User: An exposed phenylalanine stands out on a beta strand of my target, the CRISPR-associated endoribonuclease Cas2 from Myxococcota. How does a 94-residue minibinder sit against it?

Target sequence: MRRHYLVTYDISNDLRLRRVHAIVRDFGQAVQYSVFLARLNEAQRAELRRQLSQVIHHEEDQVLLFDLGLVHGVHEIELPRHEAIGRAIDSDTRRVVVI

Starting binder: DEEFEAVRRIFKFLAENSDNEEALIIGAIFAIVALQKKYQKDIRRVRRELREARESGASEEEIERIREELRRIRRQAYREMAMVIKIYRAVANQ

In silico complex, binder last:
Amino acid sequence: MRRHYLVTYDISNDLRLRRVHAIVRDFGQAVQYSVFLARLNEAQRAELRRQLSQVIHHEEDQVLLFDLGLVHGVHEIELPRHEAIGRAIDSDTRRVVVI
Amino acid sequence: DEEFEAVRRIFKFLAENSDNEEALIIGAIFAIVALQKKYQKDIRRVRRELREARESGASEEEIERIREELRRIRRQAYREMAMVIKIYRAVANQ
């Protein structure tokens, strides 16, 4: 069963920011540069968390996954087209957090 | 809180006046993006201070002070985002 996750991130270093963006882009659809909507089962969520944990700075970066509930039916949500607007973002000691 | 009561009213309106969950999810997205933008200026300022402190060779104590300020701002933003999501889930699970 897949669930909707809203993924936000605040990354303090330009290289790490590009790596995080590249990872999240493979799991979901950009709303803006640092905000993605993903439809993940538990294995995919665990893999996303694993990959992000390997690249973020655990004292200076923050990644949040907000659980929005089960995916119903087979149709996909049509998001407005946006260019992702990302900026280098300084440290946060928080780790990847699932809400 | 008055701002979160407004959020609750908006989500209830979307849930009651939409035939699909997409409207409610889009509402949550806009609320989170708005919160991100609300704190963007302060986060950018503190992030710039941290970068400049490192480039100038500031002491670890000064760097940690700036990190603490960044954590404080991010923590407040996170609390507001978490509350929005809690309201979203309460409405969505009706």

Advisor: The binder's Met81 and Ile85, on helix 3, rest on that residue, the target's Phe66. Helix 2 covers target Leu6 and Val31, while binder arginines pair with the acidic Asp10 and Glu60 in the target. All structures and binding outcomes here are computer predictions, not measurements.

User: The first round changes the binder's methionine 81 to leucine. What happens?

Advisor: Predicted binding is reduced. Both side chains touch target Phe66, and binder Gln36 even gains a hydrogen bond to target Thr8, so the contacts don't explain the drop. A branched side chain may fit less well than a long, flexible one. The starting design remains the running best.

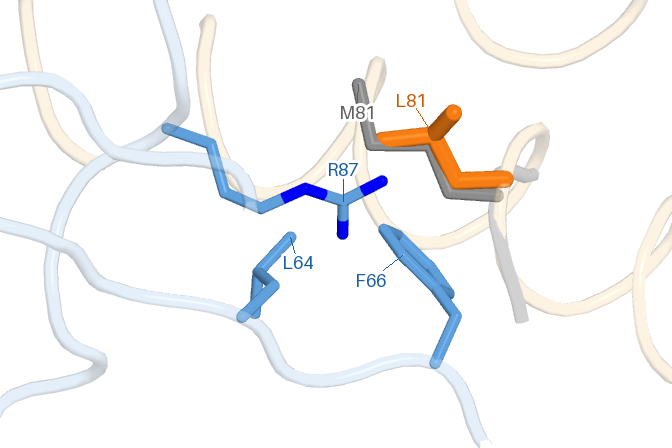
Methionine 81 to leucine near target Leu64, Phe66 and Arg87, with the old side chain gray, the new one orange and target residues blue. In every panel, a dashed line is a polar contact in that particular model; some don't hold up in repeat predictions, and the text doesn't count them.

User: What about isoleucine 10 to arginine with isoleucine 25 to phenylalanine?

Advisor: The pair improves predicted binding and becomes the running best. Position 10, on helix 1, has no lasting target contact either way. On helix 2, Phe25 keeps isoleucine's contacts with target His4 and Ile77 and adds Leu37 and Leu68. Fuller coverage of this hydrophobic patch plausibly helps, though the binder also shifts and neither substitution is tested alone.

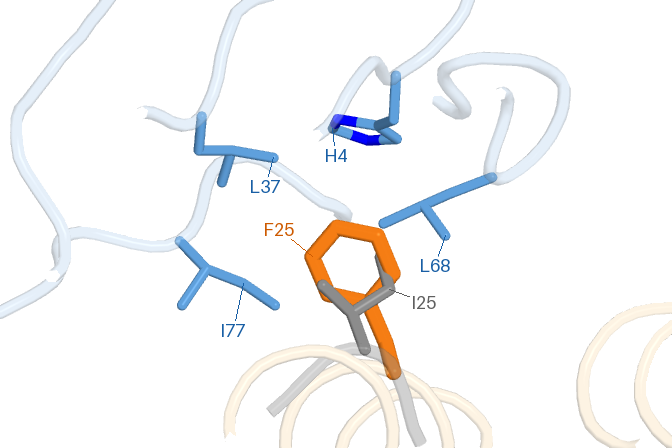
Isoleucine 25 to phenylalanine among target His4, Leu37, Leu68 and Ile77.

User: And taking that phenylalanine 25 to methionine?

Advisor: Predicted binding is essentially unchanged. Met25 keeps target His4 and Leu68 but lets go of Leu37 and Ile77, while binder Ile29 picks up Leu68. An aromatic ring is apparently not essential here. Phe25 stays.

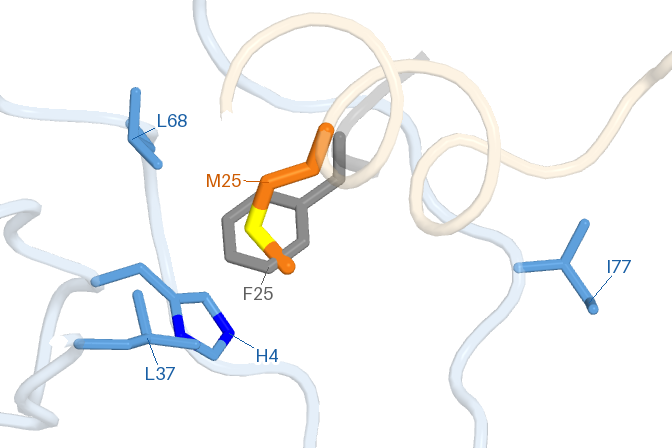
Phenylalanine 25 to methionine beside target His4, Leu37, Leu68 and Ile77.

User: How do arginine 75 to tryptophan and isoleucine 85 to leucine fare?

Advisor: They sharply reduce predicted binding and are dropped. Both lie on helix 3. Position 75 stays clear of the target, and Leu85 touches target Phe66 and Leu68 just as isoleucine does. Binder Gln36 loses its hydrogen bond to the target's Tyr9 backbone, but that hardly explains so large a fall.

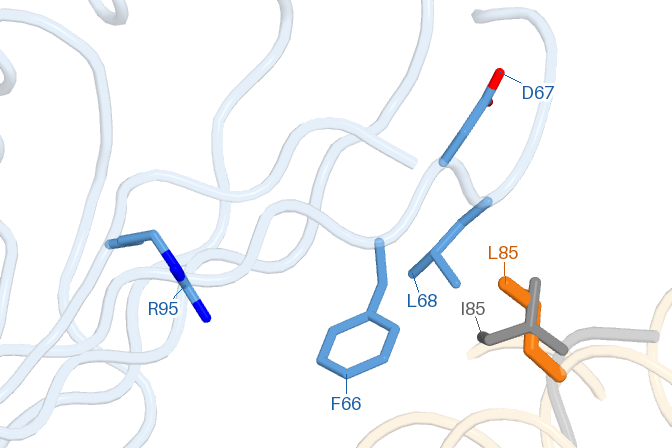
Isoleucine 85 to leucine near target Phe66, Asp67 and Leu68.

User: Suppose we change arginine 75 to histidine and glutamine 76 to leucine.

Advisor: That leaves predicted binding about the same, and the running best stands. Neither helix 3 position engages the target before or after, so Arg75 itself seems dispensable.

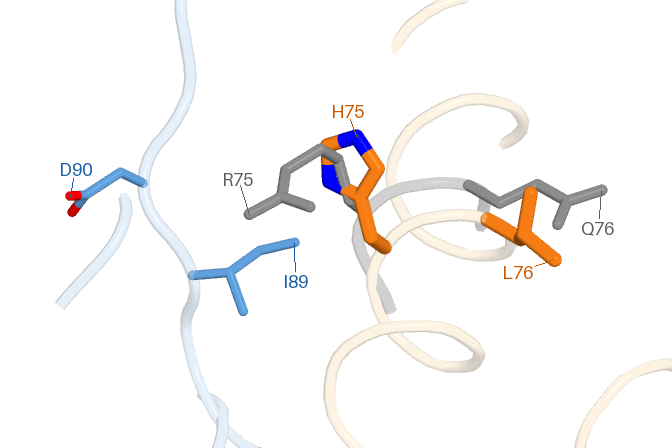
Arginine 75 to histidine and glutamine 76 to leucine, with target Ile89 and Asp90.

User: What does arginine 47 to glutamine do?

Advisor: Predicted binding is improved, making this the running best. On helix 2, Arg47 forms a salt bridge with target Asp10 and leans on Ser12. Glutamine gives up the bridge but hydrogen-bonds to Ser12, and binder Ile43 settles against Asp10. A shorter, neutral polar side chain appears to suit this loop better.

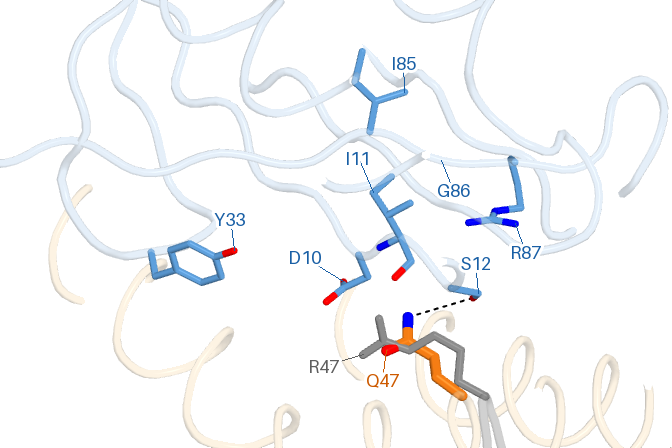
Arginine 47 to glutamine beside target Asp10, Ile11 and Ser12.

User: Then glutamine 47 to leucine, together with arginine 71 to tyrosine?

Advisor: Here predicted binding is reduced, so both are discarded. Leu47 cannot hydrogen-bond to target Ser12 and lies against Glu60 instead. On helix 3, Tyr71 only grazes target Glu59, with which arginine forms a salt bridge. The binder also moves, and either lost polar interaction could be responsible.

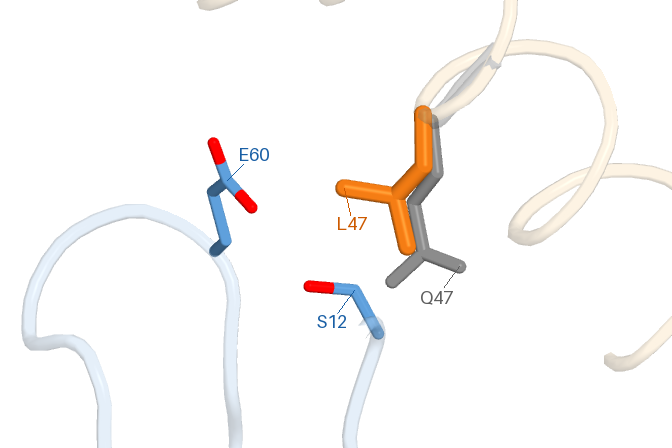
Glutamine 47 to leucine with target Ser12 and Glu60, the old binder overlaid on the new pose.

User: What comes of isoleucine 29 to valine?

Advisor: Predicted binding is virtually unchanged. Valine still reaches target Leu6 and Val31 from helix 2, suggesting that a slightly smaller hydrophobic group is enough. The running best keeps Ile29.

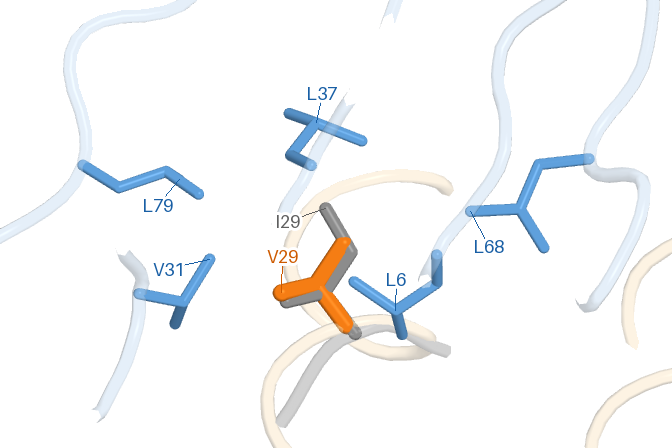
Isoleucine 29 to valine near target Leu6, Val31 and Leu37.

User: How about arginine 67 to alanine plus tyrosine 78 to glutamine?

Advisor: These helix 3 substitutions reduce predicted binding and are not kept. Alanine loses arginine's salt bridge to target Glu60 and its contact with Glu59, and binder Arg71's bridge to Glu59 goes too. Gln78 retains target Leu64 but not Ile99. Weaker charge pairing with the acidic loop is a likely cause, though it isn't isolated.

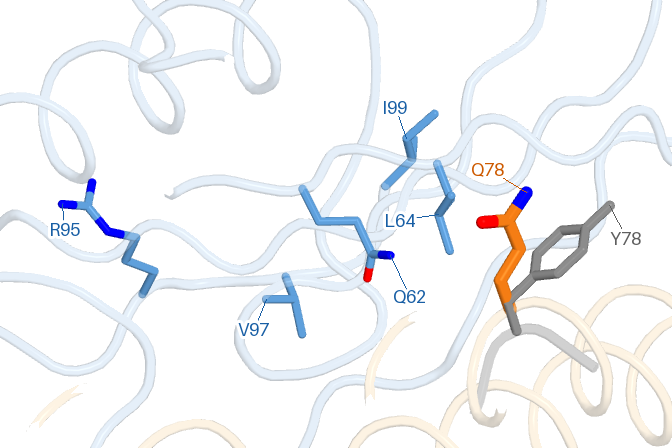
Tyrosine 78 to glutamine near target Gln62, Leu64 and Ile99.

User: And alanine 34 to glycine with arginine 54 to lysine?

Advisor: With these helix 2 substitutions, predicted binding is improved, and both enter the running best. Position 34 stays off the target, and Lys54 preserves the salt bridge to target Glu60. Elsewhere, binder Glu21 gains contact with target Val74, and binder Arg89 with Ile77 and Pro80. The gain may be indirect, since the local contacts don't explain it.

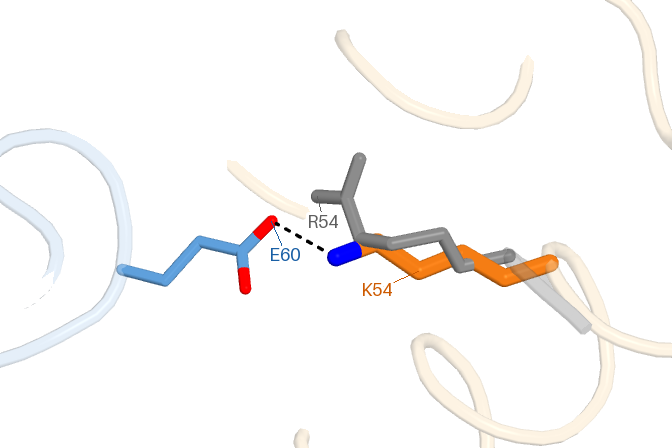
Arginine 54 to lysine beside target Glu60.

User: What follows from arginine 74 to methionine and tyrosine 78 to lysine?

Advisor: Predicted binding comes out roughly unchanged, so neither is adopted. On helix 3, Met74 loses arginine's salt bridge to target Asp10 and several hydrogen bonds, yet still lies against Asp10, Asp61 and Gln62. Lys78 keeps only Leu64 from tyrosine's hydrophobic patch on the target. Filling the space at 74 may matter more than charge, or a new hydrogen bond from binder Gln36 to Asp10 may compensate.

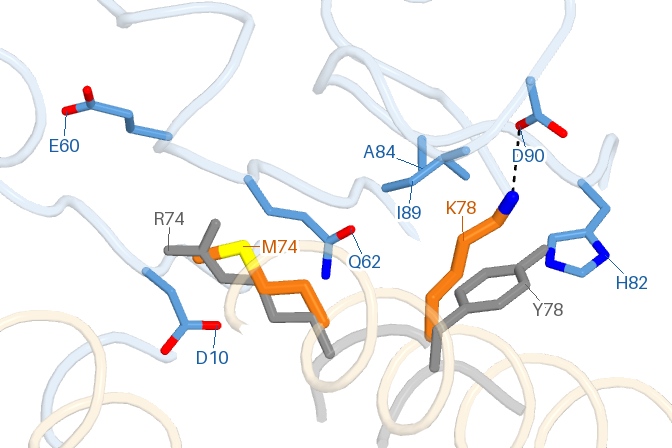
Arginine 74 to methionine and tyrosine 78 to lysine, with target Asp10, Glu60, Gln62 and Ile89.

User: What about tyrosine 78 to asparagine with arginine 89 to serine?

Advisor: Predicted binding is reduced, and the running best holds. Asn78 keeps target Leu64 and hydrogen-bonds to Gln62. Ser89, late in helix 3, loses all of arginine's contacts, including a salt bridge to target Asp67 and hydrogen bonds to the Asp67 and Glu78 backbones. Since the previous round tolerates losing Tyr78, position 89 is the likelier cause.

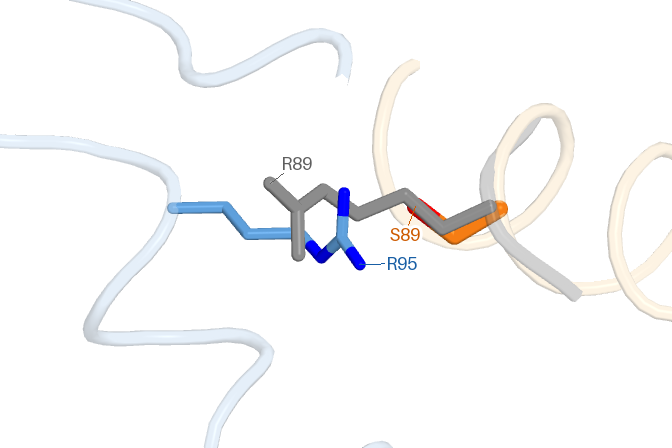
Arginine 89 to serine with target Arg95, the old binder overlaid on the new pose.

User: How do phenylalanine 30 to glutamate and methionine 81 to lysine turn out?

Advisor: Together they improve predicted binding and are carried forward. Position 30, on helix 2, has no persistent target contact in either form. Lys81 still lies on target Phe66 and adds a hydrogen bond to Thr8, although binder Gln47 and Arg74 lose polar links to target Asp10. Lysine's unbranched stem and polar tip may suit this spot, but Glu30 could also contribute.

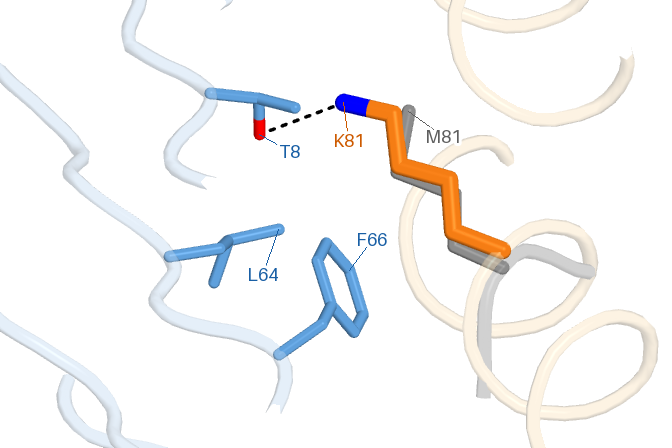
Methionine 81 to lysine among target Thr8, Leu64 and Phe66.

User: And alanine 6 to arginine with aspartate 42 to lysine?

Advisor: Predicted binding is reduced, so these are set aside. Neither position, on helices 1 and 2 respectively, holds a target contact before or after. The added positive charge might matter, but the contacts offer no explanation.

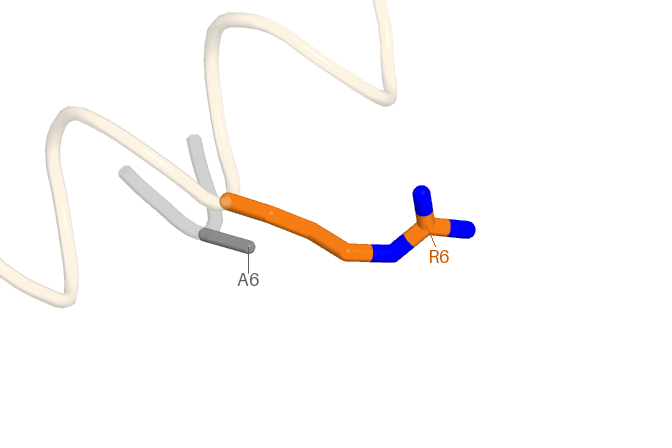
Alanine 6 to arginine, the old binder overlaid on the new pose, with no target residue close enough to draw.

User: What happens with lysine 38 to tyrosine and glutamine 40 to serine?

Advisor: This helix 2 pair reduces predicted binding and is left out. Position 38 stays away from the target, while Ser40 loses glutamine's faint touch on target Tyr33. The binder shifts, and its Gln36 trades a hydrogen bond to target Ser34 for one to the Tyr33 backbone. That rearrangement may be the cost.

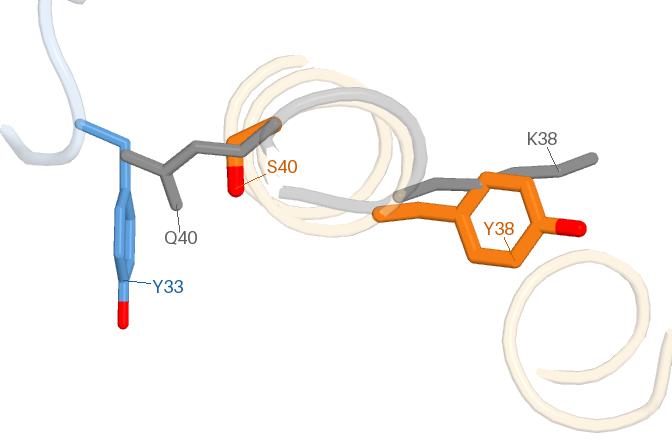
Lysine 38 to tyrosine and glutamine 40 to serine near target Tyr33.

User: Consider phenylalanine 25 to glycine and isoleucine 32 to leucine.

Advisor: Predicted binding is reduced, and neither is retained. Glycine abandons target His4, Leu37 and Leu68, and may also loosen helix 2. On the same helix, Leu32 keeps target Leu6 and adds Phe66. The emptied hydrophobic patch probably outweighs that addition.

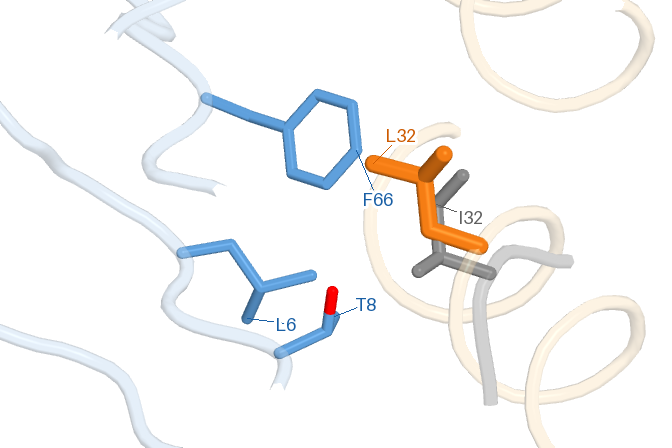
Isoleucine 32 to leucine beside target Leu6, Thr8 and Phe66.

User: What does glutamine 36 to arginine give?

Advisor: It gives reduced predicted binding, so Gln36 stays. From helix 2, glutamine hydrogen-bonds to target Ser34 and the Tyr9 backbone and rests on Val35. Arginine keeps the Tyr9 bond and reaches the Tyr33 backbone, but loses Ser34 and Val35 as the binder moves. The longer, charged side chain seems a poorer fit.

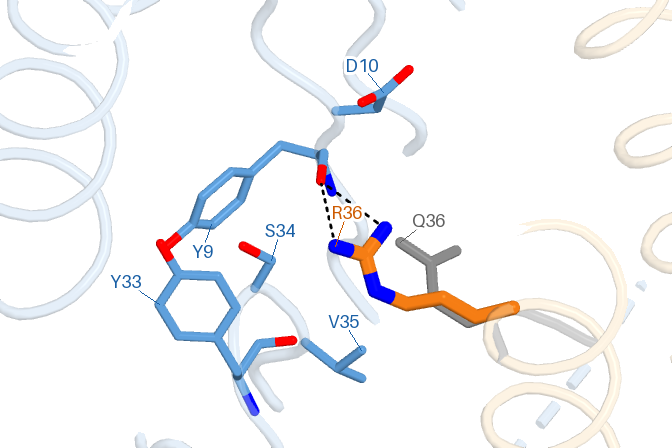
Glutamine 36 to arginine with target Tyr9, Tyr33, Ser34 and Val35, the old binder overlaid on the new pose.

User: And glutamate 21 to aspartate with tyrosine 78 to alanine?

Advisor: Predicted binding is about unchanged, leaving the running best in place. Position 21, on helix 2, has no stable target contact in either design. Tyr78 touches target Leu64, Ile89 and Ile99 and hydrogen-bonds to His82, whereas alanine merely brushes Gln62 and Leu64. The tyrosine apparently contributes less than its contacts suggest.

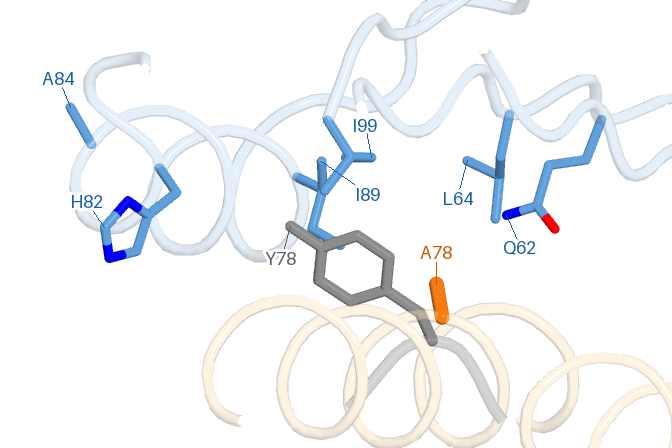
Tyrosine 78 to alanine near target Gln62, Leu64, His82, Ile89 and Ile99.

User: Which design is best overall?

Advisor: The one from round 13, which carries Arg10, Phe25, Glu30, Gly34, Gln47, Lys54 and Lys81. Its predicted binding is greatly improved over the start, and its interface is modelled with confidence.

Final binder: DEEFEAVRRRFKFLAENSDNEEALFIGAIEAIVGLQKKYQKDIRRVQRELREAKESGASEEEIERIREELRRIRRQAYREKAMVIKIYRAVANQ

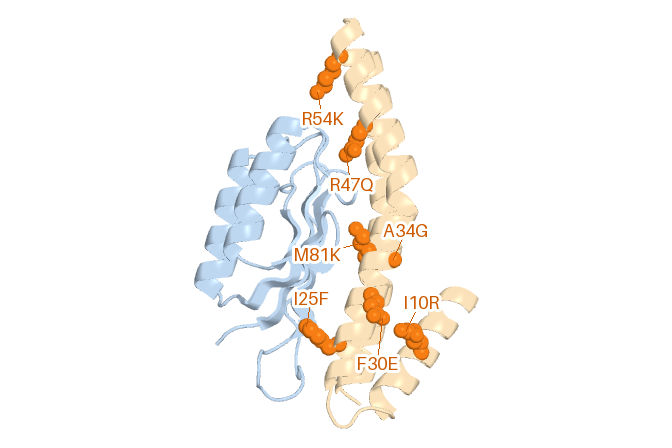
The final complex, with the target pale blue, the binder pale orange and side chains that differ from the start as orange spheres.

User: So what does this target want from a binder?

Advisor: The predictions favor hydrophobic cover of the target's sheet, bordered by well-fitted polar groups. Binder position 25 suits phenylalanine or methionine against target His4 and Leu68, and 29 takes isoleucine or valine against Leu6 and Val31. Over target Phe66, the best design has Ile85 and Lys81, whose tip reaches Thr8.

The clearest evidence, from single substitutions, favors glutamine over arginine at binder positions 36 and 47, facing target Ser34 and Ser12. Paired substitutions suggest keeping positive residues at 67 and 71 for the target's Glu59 and Glu60, and Arg89 for the Asp67 backbone. Position 54 pairs with Glu60 as either lysine or arginine. Position 74 tolerates methionine, and 78 appears permissive.

The predictions argue against leucine at 81 and, less directly, against stripping the side chains at 25, 67 or 89 or making 47 hydrophobic. They weigh most heavily against combining Trp75 with Leu85, a reminder that keeping nearly the same contacts does not guarantee the same predicted binding.